The starting design was an antibody Fv, a paired VH and VL, modelled against the ribosomal silencing factor RsfS from an unclassified member of the Elusimicrobiota. All structures and effects described here were computed from modelled interfaces; none was measured by experiment. Binder residues carry the prefix H: or L: for their chain, residues without a prefix belong to the target, and numbering runs sequentially along each chain.

Target sequence: MRAGPSFFRKAAVAAARGASAKKADGILVFDLTRSQGSVADYVCVMSGNSSVHLRALREAVEEELDRLELSPVHRDGMGSARWSVLDYGGLMVHILRDEDRDFYSLERLWGDARTVSWKAPRKTGRAGKK

Starting design: VH: EVQLVESGGGVVQPGGSLRLSCAASGFTFSQYNMHWVRQAPGKGLEWVSVIGYKSGRTYYADSVKGRFSISRDDSKNSLYLQMNSLRTEDTALYYCAKMEPLPSSKSSFVSVALDVWGQGTTVTVSS VL: QSVLTQPPSASGTPGQRVTISCSGSSSLIGGNPVNWYQQLPGTAPKLLIYSDSDRPSGVPDRFSGSKSGTSASLAISGLQSEDEADYYCAAVDSSHRFVFGGGTKLTVL

Co-folded model of the target and the binder:
Amino acid sequence: MRAGPSFFRKAAVAAARGASAKKADGILVFDLTRSQGSVADYVCVMSGNSSVHLRALREAVEEELDRLELSPVHRDGMGSARWSVLDYGGLMVHILRDEDRDFYSLERLWGDARTVSWKAPRKTGRAGKK
Amino acid sequence: EVQLVESGGGVVQPGGSLRLSCAASGFTFSQYNMHWVRQAPGKGLEWVSVIGYKSGRTYYADSVKGRFSISRDDSKNSLYLQMNSLRTEDTALYYCAKMEPLPSSKSSFVSVALDVWGQGTTVTVSS
Amino acid sequence: QSVLTQPPSASGTPGQRVTISCSGSSSLIGGNPVNWYQQLPGTAPKLLIYSDSDRPSGVPDRFSGSKSGTSASLAISGLQSEDEADYYCAAVDSSHRFVFGGGTKLTVL
Repeated sequence: MRAGPSFFRKAAVAAARGASAKKADGILVFDLTRSQGSVADYVCVMSGNSSVHLRALREAVEEELDRLELSPVHRDGMGSARWSVLDYGGLMVHILRDEDRDFYSLERLWGDARTVSWKAPRKTGRAGKK
Repeated sequence: EVQLVESGGGVVQPGGSLRLSCAASGFTFSQYNMHWVRQAPGKGLEWVSVIGYKSGRTYYADSVKGRFSISRDDSKNSLYLQMNSLRTEDTALYYCAKMEPLPSSKSSFVSVALDVWGQGTTVTVSS
Repeated sequence: QSVLTQPPSASGTPGQRVTISCSGSSSLIGGNPVNWYQQLPGTAPKLLIYSDSDRPSGVPDRFSGSKSGTSASLAISGLQSEDEADYYCAAVDSSHRFVFGGGTKLTVL
């Protein structure tokens, strides 16, 4: 069953939060639902500093999206140690090294798209009773 | 209306130096990786160097590494190539080119291409 | 040492279909998107095909690209006299270097 854009927004946020827990660098979620000619509804971009780190990020994203019953199609751009693209249809997740992210200009590619806020709202805990 | 205009070419003896310039207009220069590509008379295209916009990382062809230095000045929308220890095989038309990230219509992967080129400036190294 | 190999020349008559090949290592062509550039006589190169088979705006659909294994191919259908040019394949290697093929001179007879 094909989900709509609102479901993939939820998926993008879950992926971002899972990656944040593993200390991903520069997590951005781009909203392409209003963009001309977009293949996906959302794109999530993140980077890491080593092949071990990139693997941990990929595993964290896959684990979060498994909880939403989403299975990816894995793609490698420059080999799995440098750049992974996880294709979920309405969501695309790019996980790569900082220098490849810089060279391929990924943030500029979607620079006209709006971003999605993915951090959890802080609870307004009150110390007082009453 | 994107334009790239190279200058600074000329005739120089082997062992000499030249500094090429490339003036950019019609786009936000500071947001693009920039390249030099050369073409010897009657020969094919040979990539020379790239400079990144964010980190300023540079990469060079093996044929010029250690002799050429790419740089940029974003406040002047200008790209430069300092060429030292010139050899006769460096004789070529030198182009500057802008790199564009391009998503595929058929895959999730993003590629890059040199989408805008200048007219080139001629460097002749002869004794 | 990354190398892209093209035939040095190709020819055809108006209306024919011509194919220009580009071969390289599996790590270069198999793993990386291939671009094609057209260089008309006396002019700067122009991007013709990117990401193996995608056309920029303004490039006629009689130009097509494909890739299989370690070989990429540019096809020109409905050959016209203005297609007489040099054609270069290109890819970016794992060290962030652009690699150009040697070029193919297309003659329209």

In the starting model, the heavy chain covered most of the site. H:Tyr32 hydrogen-bonded to Arg108, and the side chain of H:Asn33 reached the backbone of Phe103. In CDR-H2, H:Lys54 formed a salt bridge with Glu107, H:Arg57 formed one with Asp102, and H:Ser55 hydrogen-bonded to Asp102. CDR-H3 supplied H:Met99 against Phe103, H:Pro101 and H:Pro103 against Leu109, and H:Phe109 near Trp83. The light chain contributed mainly through CDR-L3, where L:Val92 packed on Phe103 and L:His96 lay against Glu99, Asp100 and Phe103.

The first candidate, H:G52N/L:H96F, was predicted to bind better than the starting design and became the running best. H:Gly52, in CDR-H2, had made no steady contact, whereas H:Asn52 hydrogen-bonded to Asp102 and packed on Asp102 and Phe103. In CDR-L3, L:Phe96 gave up the hydrogen bond of L:His96 to Asp100 but kept its packing and added Tyr104. The gain probably reflects new polar contact on one side and more aromatic packing on the other, though the two changes were not separated.

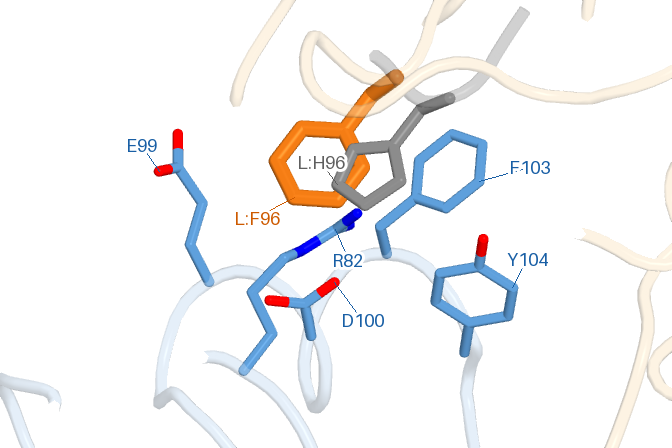
Close-up of L:H96F near Glu99, Asp100, Phe103 and Tyr104, with the old side chain gray, the new one orange and the target blue. These views use one predicted model apiece and draw its polar contacts as dashes; a bond that most other predictions lack is treated as absent in the text.

Candidate H:Q31S/H:V112P ranked lower than the running best, a plain predicted loss, and was not carried forward. In CDR-H1, H:Gln31 had hydrogen-bonded to Arg108 through both its backbone and its side chain; H:Ser31 kept only the backbone bond, while packing on Arg108. In CDR-H3, H:Pro112 still packed on Tyr104, as H:Val112 had. The shorter side chain at H:31 may explain part of the loss, but the pair was tested together.

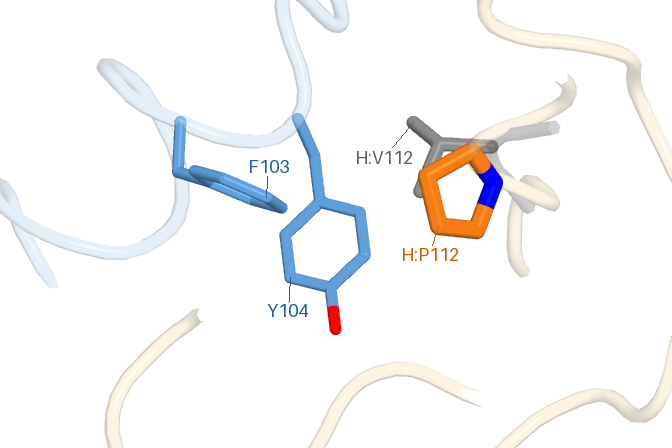
Close-up of H:V112P beside Phe103 and Tyr104.

Candidate H:Y59F/H:M99L/L:F96G was predicted to diminish binding by a large margin, so the running best stood. Before the changes, H:Tyr59 in CDR-H2 hydrogen-bonded to and packed on Glu99, H:Met99 in CDR-H3 packed on Phe103, and L:Phe96 packed on Glu99, Asp100, Phe103 and Tyr104. The new model was too uncertain for its contacts to be read. Glycine has no side chain with which to replace the packing of L:Phe96, a likely contributor, but the share of each change is unknown.

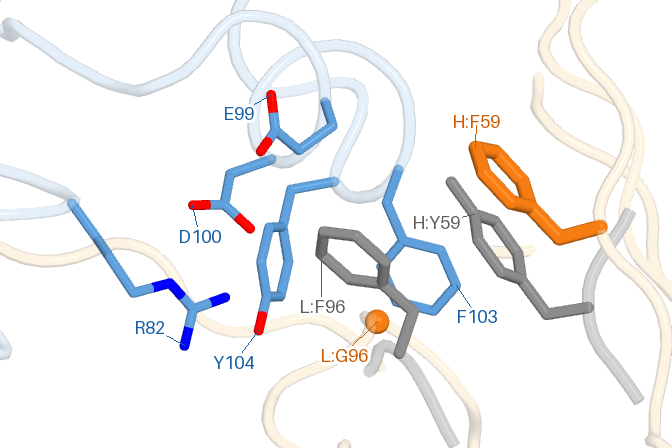
Close-up of L:F96G and H:Y59F near Glu99, Asp100, Phe103 and Tyr104.

Candidate H:K54R/H:Y59D also ranked far lower, and the running best was retained. H:Arg54 preserved the salt bridge with Glu107 but came close to Arg101, which has the same charge. H:Asp59 lost the hydrogen bond and packing that H:Tyr59 had made with Glu99. An acidic side chain facing an acidic target residue is a plausible cause, although this candidate alone could not separate it from the change at H:54.

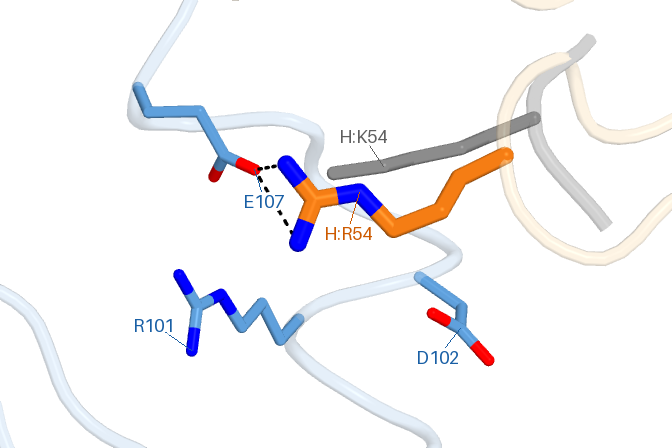
Close-up of H:K54R near Arg101, Asp102 and Glu107.

Candidate H:S108N/L:S94T/L:F96D was predicted to bind worse, and the running best did not change. In CDR-H3, H:Ser108 had hydrogen-bonded to Asp76 through backbone and side chain; H:Asn108 bonded to Asp76 and Asp87 and kept the packing on Val85 and Met92. L:Thr94 gained backbone hydrogen bonds to Arg82 and Arg97. L:Asp96 formed a salt bridge with Arg82 but lay close to the like-charged Asp100 and kept only Phe103 from the earlier packing. That repulsion and lost packing may have outweighed the new polar contacts.

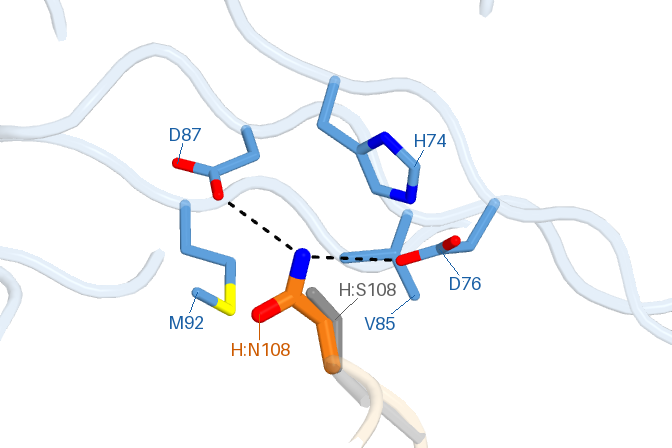
Close-up of H:S108N near Asp76, Val85, Asp87 and Met92.

Candidate H:S55F/H:R57Y/L:F96K brought a large predicted loss and was set aside. H:Phe55 kept the backbone hydrogen bond to Asp102 but lost the side-chain one. H:Tyr57 packed on Glu99, where H:Arg57 had made only faint contact with Glu99 and Asp102. L:Lys96 gained a salt bridge with Asp100, yet sat near Arg82 and lost the packing on Glu99 and Tyr104. A charged side chain thus seems a poor substitute for the aromatic ring, but all three changes could have contributed.

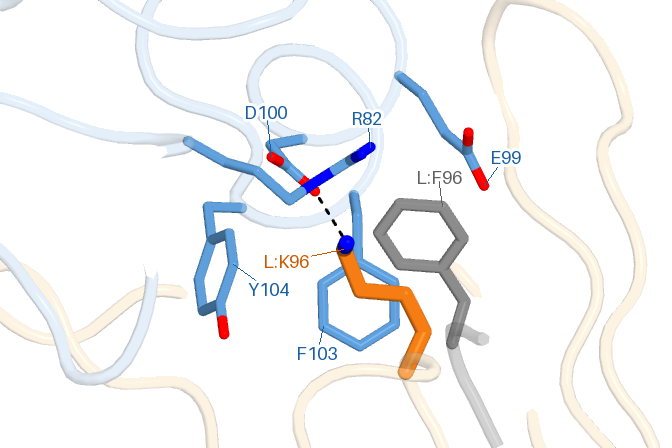
Close-up of L:F96K near Arg82, Glu99, Asp100, Phe103 and Tyr104.

Candidate H:P103Y/H:V112Y, with both changes in CDR-H3, ranked far lower than the running best, which was kept. Direct contact actually grew: H:Tyr103 packed on Val39, Leu109 and Trp110 instead of Leu109 alone, and H:Tyr112 added Trp83 to Tyr104. Elsewhere, H:Asn52 lost its packing on Phe103 and H:Ser55 lost its backbone hydrogen bond to Asp102. The added bulk may have disturbed CDR-H2, but the contacts do not settle the matter.

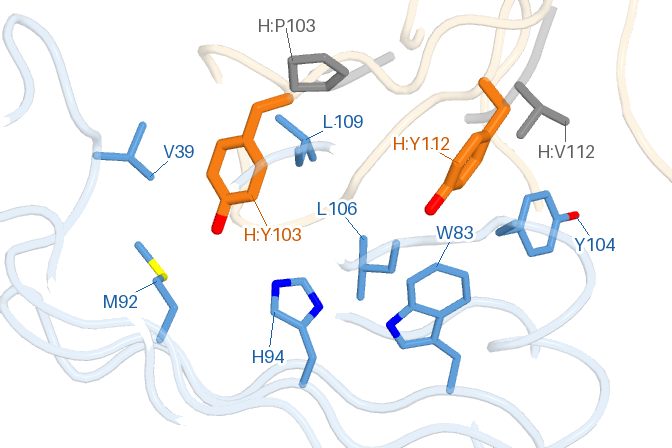
Close-up of H:P103Y and H:V112Y near Val39, Trp83, Tyr104 and Leu109.

Candidate H:N52K/H:S55Q/H:V112G was predicted to bind much worse, leaving the running best in place. H:Asn52 had hydrogen-bonded to Asp102 and packed on Asp102 and Phe103, H:Ser55 had bonded to Asp102 through backbone and side chain, and H:Val112 had packed on Tyr104. No replacement contacts could be read reliably from the model. Glycine at H:112 removes a nonpolar side chain, which may have hurt, but the loss cannot be assigned to one position.

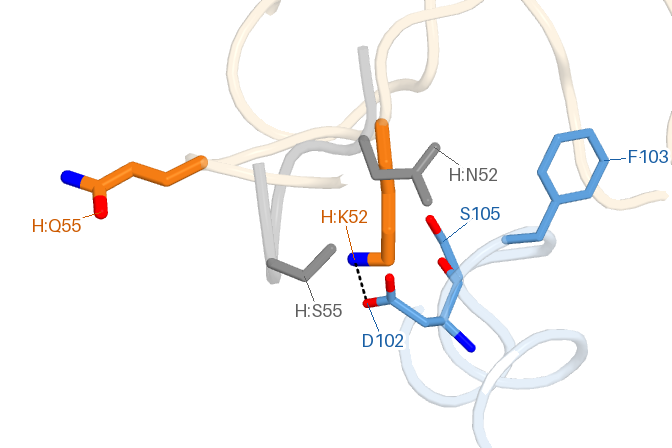
Close-up of H:N52K and H:S55Q near Asp102, Phe103 and Ser105.

Candidate H:S55N/H:M99V was another large predicted loss, and the running best stayed as it was. H:Asn55 retained a side-chain hydrogen bond to Asp102 but not the backbone one. H:Val99 made no steady contact, whereas H:Met99 had packed on Phe103. Valine is shorter than methionine, which probably explains the missing contact, though not necessarily the whole loss.

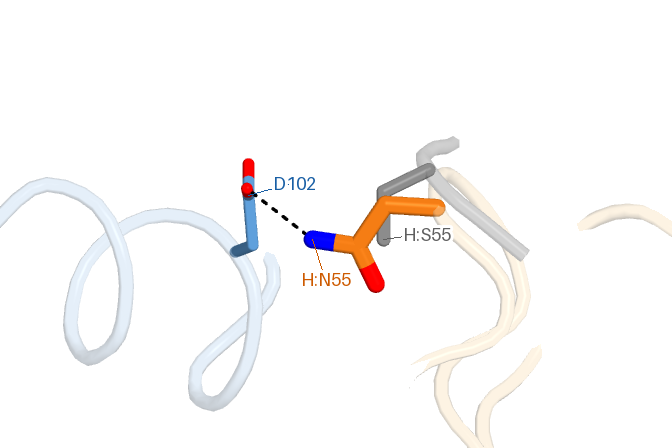
Close-up of H:S55N beside Asp102.

Candidate H:S107Q/L:F96I ranked far lower, so it was not adopted. H:Gln107, in CDR-H3, packed on Val39, where H:Ser107 had made only slight contact with Asp76. L:Ile96 kept Glu99, Asp100 and Phe103 but lost Tyr104. The H:Lys54 salt bridge with Glu107 also disappeared. Isoleucine is nonpolar but not aromatic, so greasiness alone may not be enough at L:96; the change at H:107 leaves this uncertain.

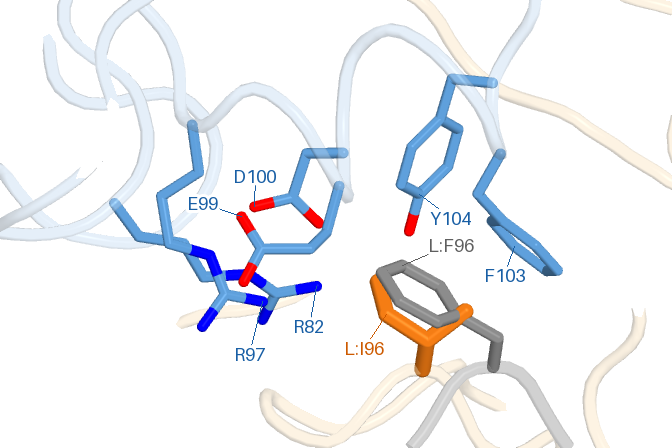
Close-up of L:F96I near Glu99, Asp100, Phe103 and Tyr104.

Candidate H:K54R/H:S108R was predicted to leave binding about unchanged, and the running best was kept. H:Arg54 had only slight contact with Asp102 and Glu107, in place of the salt bridge made by lysine. H:Arg108 kept the packing on Val85 and Met92 and exchanged the hydrogen bonds to Asp76 for a salt bridge with Asp87. One charged contact may have offset the other. The result also suggests that H:K54R was not solely responsible for the large loss seen beside H:Y59D.

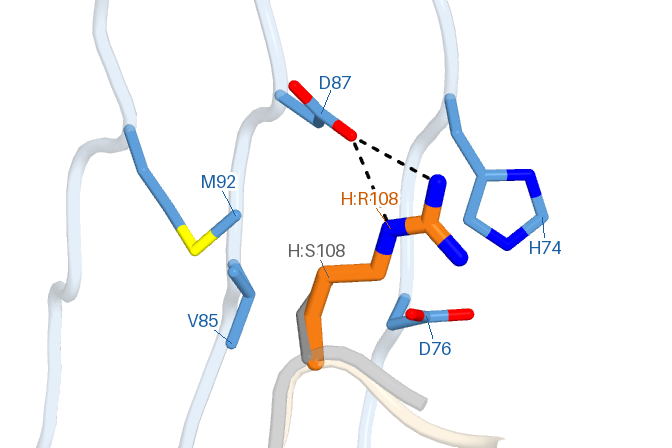
Close-up of H:S108R near Asp76, Val85, Asp87 and Met92.

Candidate H:Y53V/L:F98R was predicted to bind worse and did not displace the running best. H:Tyr53, in CDR-H2, had packed on Arg108; H:Val53 only grazed Ser105. In CDR-L3, L:Phe98 had touched Phe103 lightly, and L:Arg98 made no steady contact. The smaller side chain at H:53 plausibly cost packing, but the pair does not isolate it.

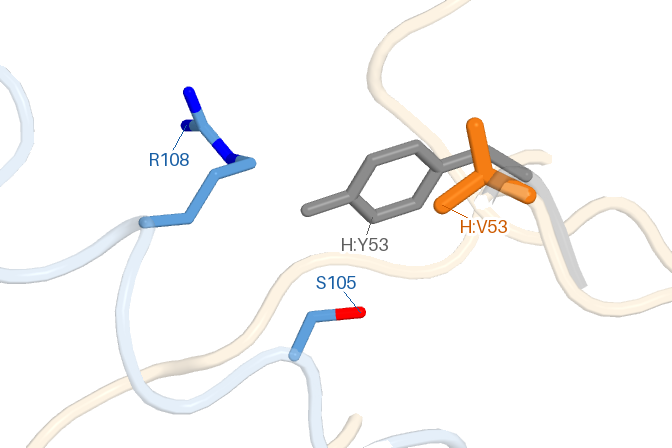
Close-up of H:Y53V near Ser105 and Arg108.

Candidate H:N52D/H:F109Y showed a plain predicted loss, and the running best remained. H:Asp52 still packed on Asp102 and hydrogen-bonded to the backbone of Phe103, but it placed a negative charge near the acidic Asp102. H:Tyr109, in CDR-H3, kept Asp76 and Gly77 while losing the packing of H:Phe109 on Trp83 and Val85. Charge repulsion at H:52 is a reasonable partial explanation, alongside the lost nonpolar contact.

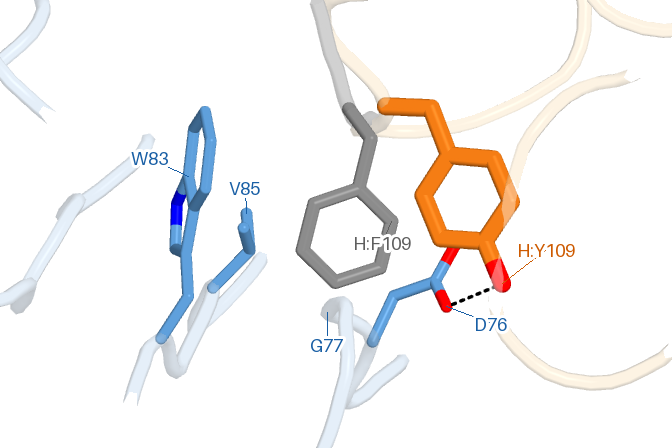
Close-up of H:F109Y near Asp76, Gly77, Trp83 and Val85.

Candidate H:Y59S/H:S108F ranked far below the running best, which was retained. H:Ser59 made no steady contact, losing the bond and packing of H:Tyr59 on Glu99. H:Phe108 packed on Val39, Arg75, Asp87 and Met92 but lost the hydrogen bonds to Asp76 and the contact with Val85. Serine is probably too small to replace tyrosine at H:59, though the bulky ring at H:108 may also have contributed.

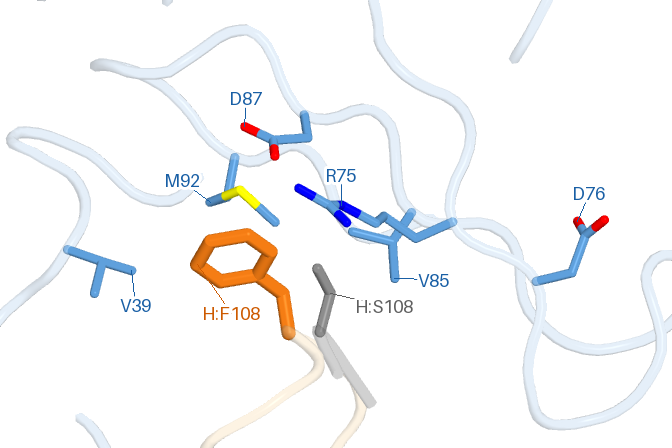
Close-up of H:S108F near Val39, Arg75, Asp87 and Met92.

Candidate H:P101L/L:F96I was predicted to diminish binding greatly, and the running best was unchanged. H:Leu101, in CDR-H3, packed on Tyr104, Arg108 and Leu109, more widely than H:Pro101, which had packed on Leu109. L:Ile96 again lost Tyr104, and the H:Lys54 salt bridge was again absent. The recurrence points toward L:F96I as a likely contributor, without clearing H:P101L.

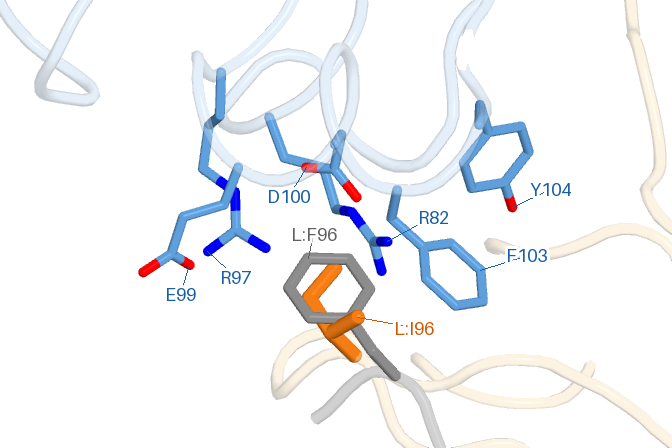
Close-up of L:F96I near Glu99, Asp100, Phe103 and Tyr104, in the model that also carried H:P101L.

Candidate H:S108P/L:G31K was predicted to boost binding and became the new running best. H:Pro108 gave up the hydrogen bonds to Asp76 but packed on Arg75, Val85 and Met92. In CDR-L1, L:Gly31 had made no steady contact, and L:Lys31 made only light contact with Met78 and Gly79. L:Ser94 also gained a backbone hydrogen bond to Arg82. A compact nonpolar side chain may suit Val85 and Met92, but the pair shares the credit.

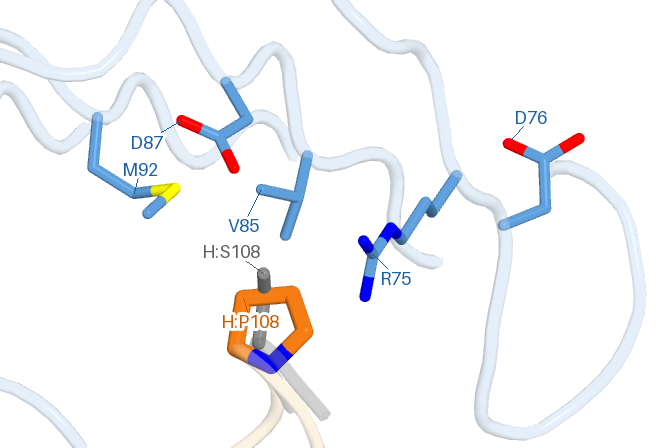
Close-up of H:S108P near Arg75, Asp76, Val85 and Met92.

Candidate H:P101I/H:V110P/H:S111T, with every change in CDR-H3, ranked higher than that design and replaced it as the running best. H:Pro101 had made only weak contact, while H:Ile101 packed on Tyr104, Leu106 and Leu109. H:Pro110 kept the packing of H:Val110 on Trp83, Leu106 and Leu109. H:Ser111 had brushed Met78, and H:Thr111 had no steady contact. H:Glu100 also regained a salt bridge with Arg108. Better nonpolar packing at H:101 is a likely reason, though the changes were not tested apart.

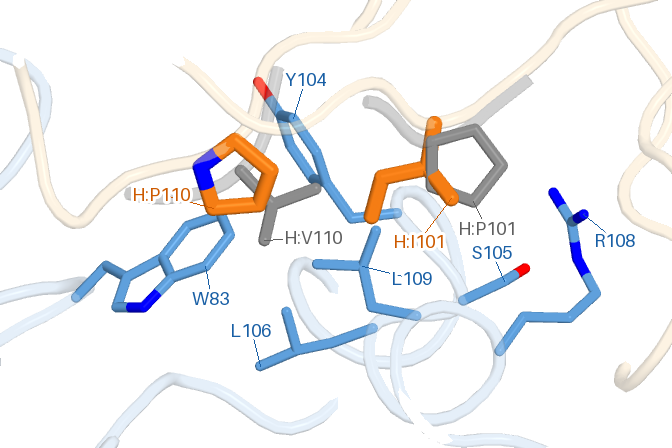
Close-up of H:P101I and H:V110P near Trp83, Tyr104, Leu106 and Leu109.

This last candidate was the overall best, with a large predicted gain over the starting design. It carried H:G52N, H:P101I, H:S108P, H:V110P, H:S111T, L:G31K and L:H96F.

Final design: VH: EVQLVESGGGVVQPGGSLRLSCAASGFTFSQYNMHWVRQAPGKGLEWVSVINYKSGRTYYADSVKGRFSISRDDSKNSLYLQMNSLRTEDTALYYCAKMEILPSSKSPFPTVALDVWGQGTTVTVSS VL: QSVLTQPPSASGTPGQRVTISCSGSSSLIGKNPVNWYQQLPGTAPKLLIYSDSDRPSGVPDRFSGSKSGTSASLAISGLQSEDEADYYCAAVDSSFRFVFGGGTKLTVL

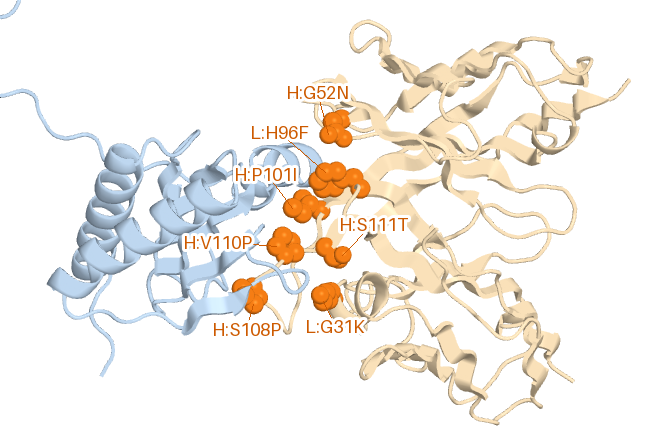
The whole final complex, with the target pale blue, the binder pale orange and the side chains that differ from the starting design shown as orange spheres.

Taken together, the predictions favored a binder that met this target with both nonpolar and polar contacts. Around Phe103 and Tyr104, they favored an aromatic side chain at L:96, with phenylalanine in the best design; candidates with glycine, aspartate, lysine or isoleucine there all ranked lower, always alongside other changes. Methionine at H:99 and valine at H:112 were also best kept, with the same reservation. Near Leu106 and Leu109, isoleucine at H:101 and proline at H:110 appeared in the best design, but leucine at H:101 accompanied a large loss, so nonpolar character alone was no guarantee.

For the acidic stretch, the predictions favored neutral asparagine at H:52, serine at H:55 facing Asp102, and tyrosine at H:59 facing Glu99. Aspartate at H:52 or H:59 is best avoided, as are the other replacements tried at H:55 and H:59, though none was tested alone. Lysine at H:54 paired well with Glu107, and arginine there may be tolerable. Near Val85 and Met92, compact proline at H:108 was favored over asparagine or phenylalanine, while phenylalanine at H:109 seemed preferable to tyrosine. New contacts did not ensure a predicted gain, especially when established ones were lost elsewhere.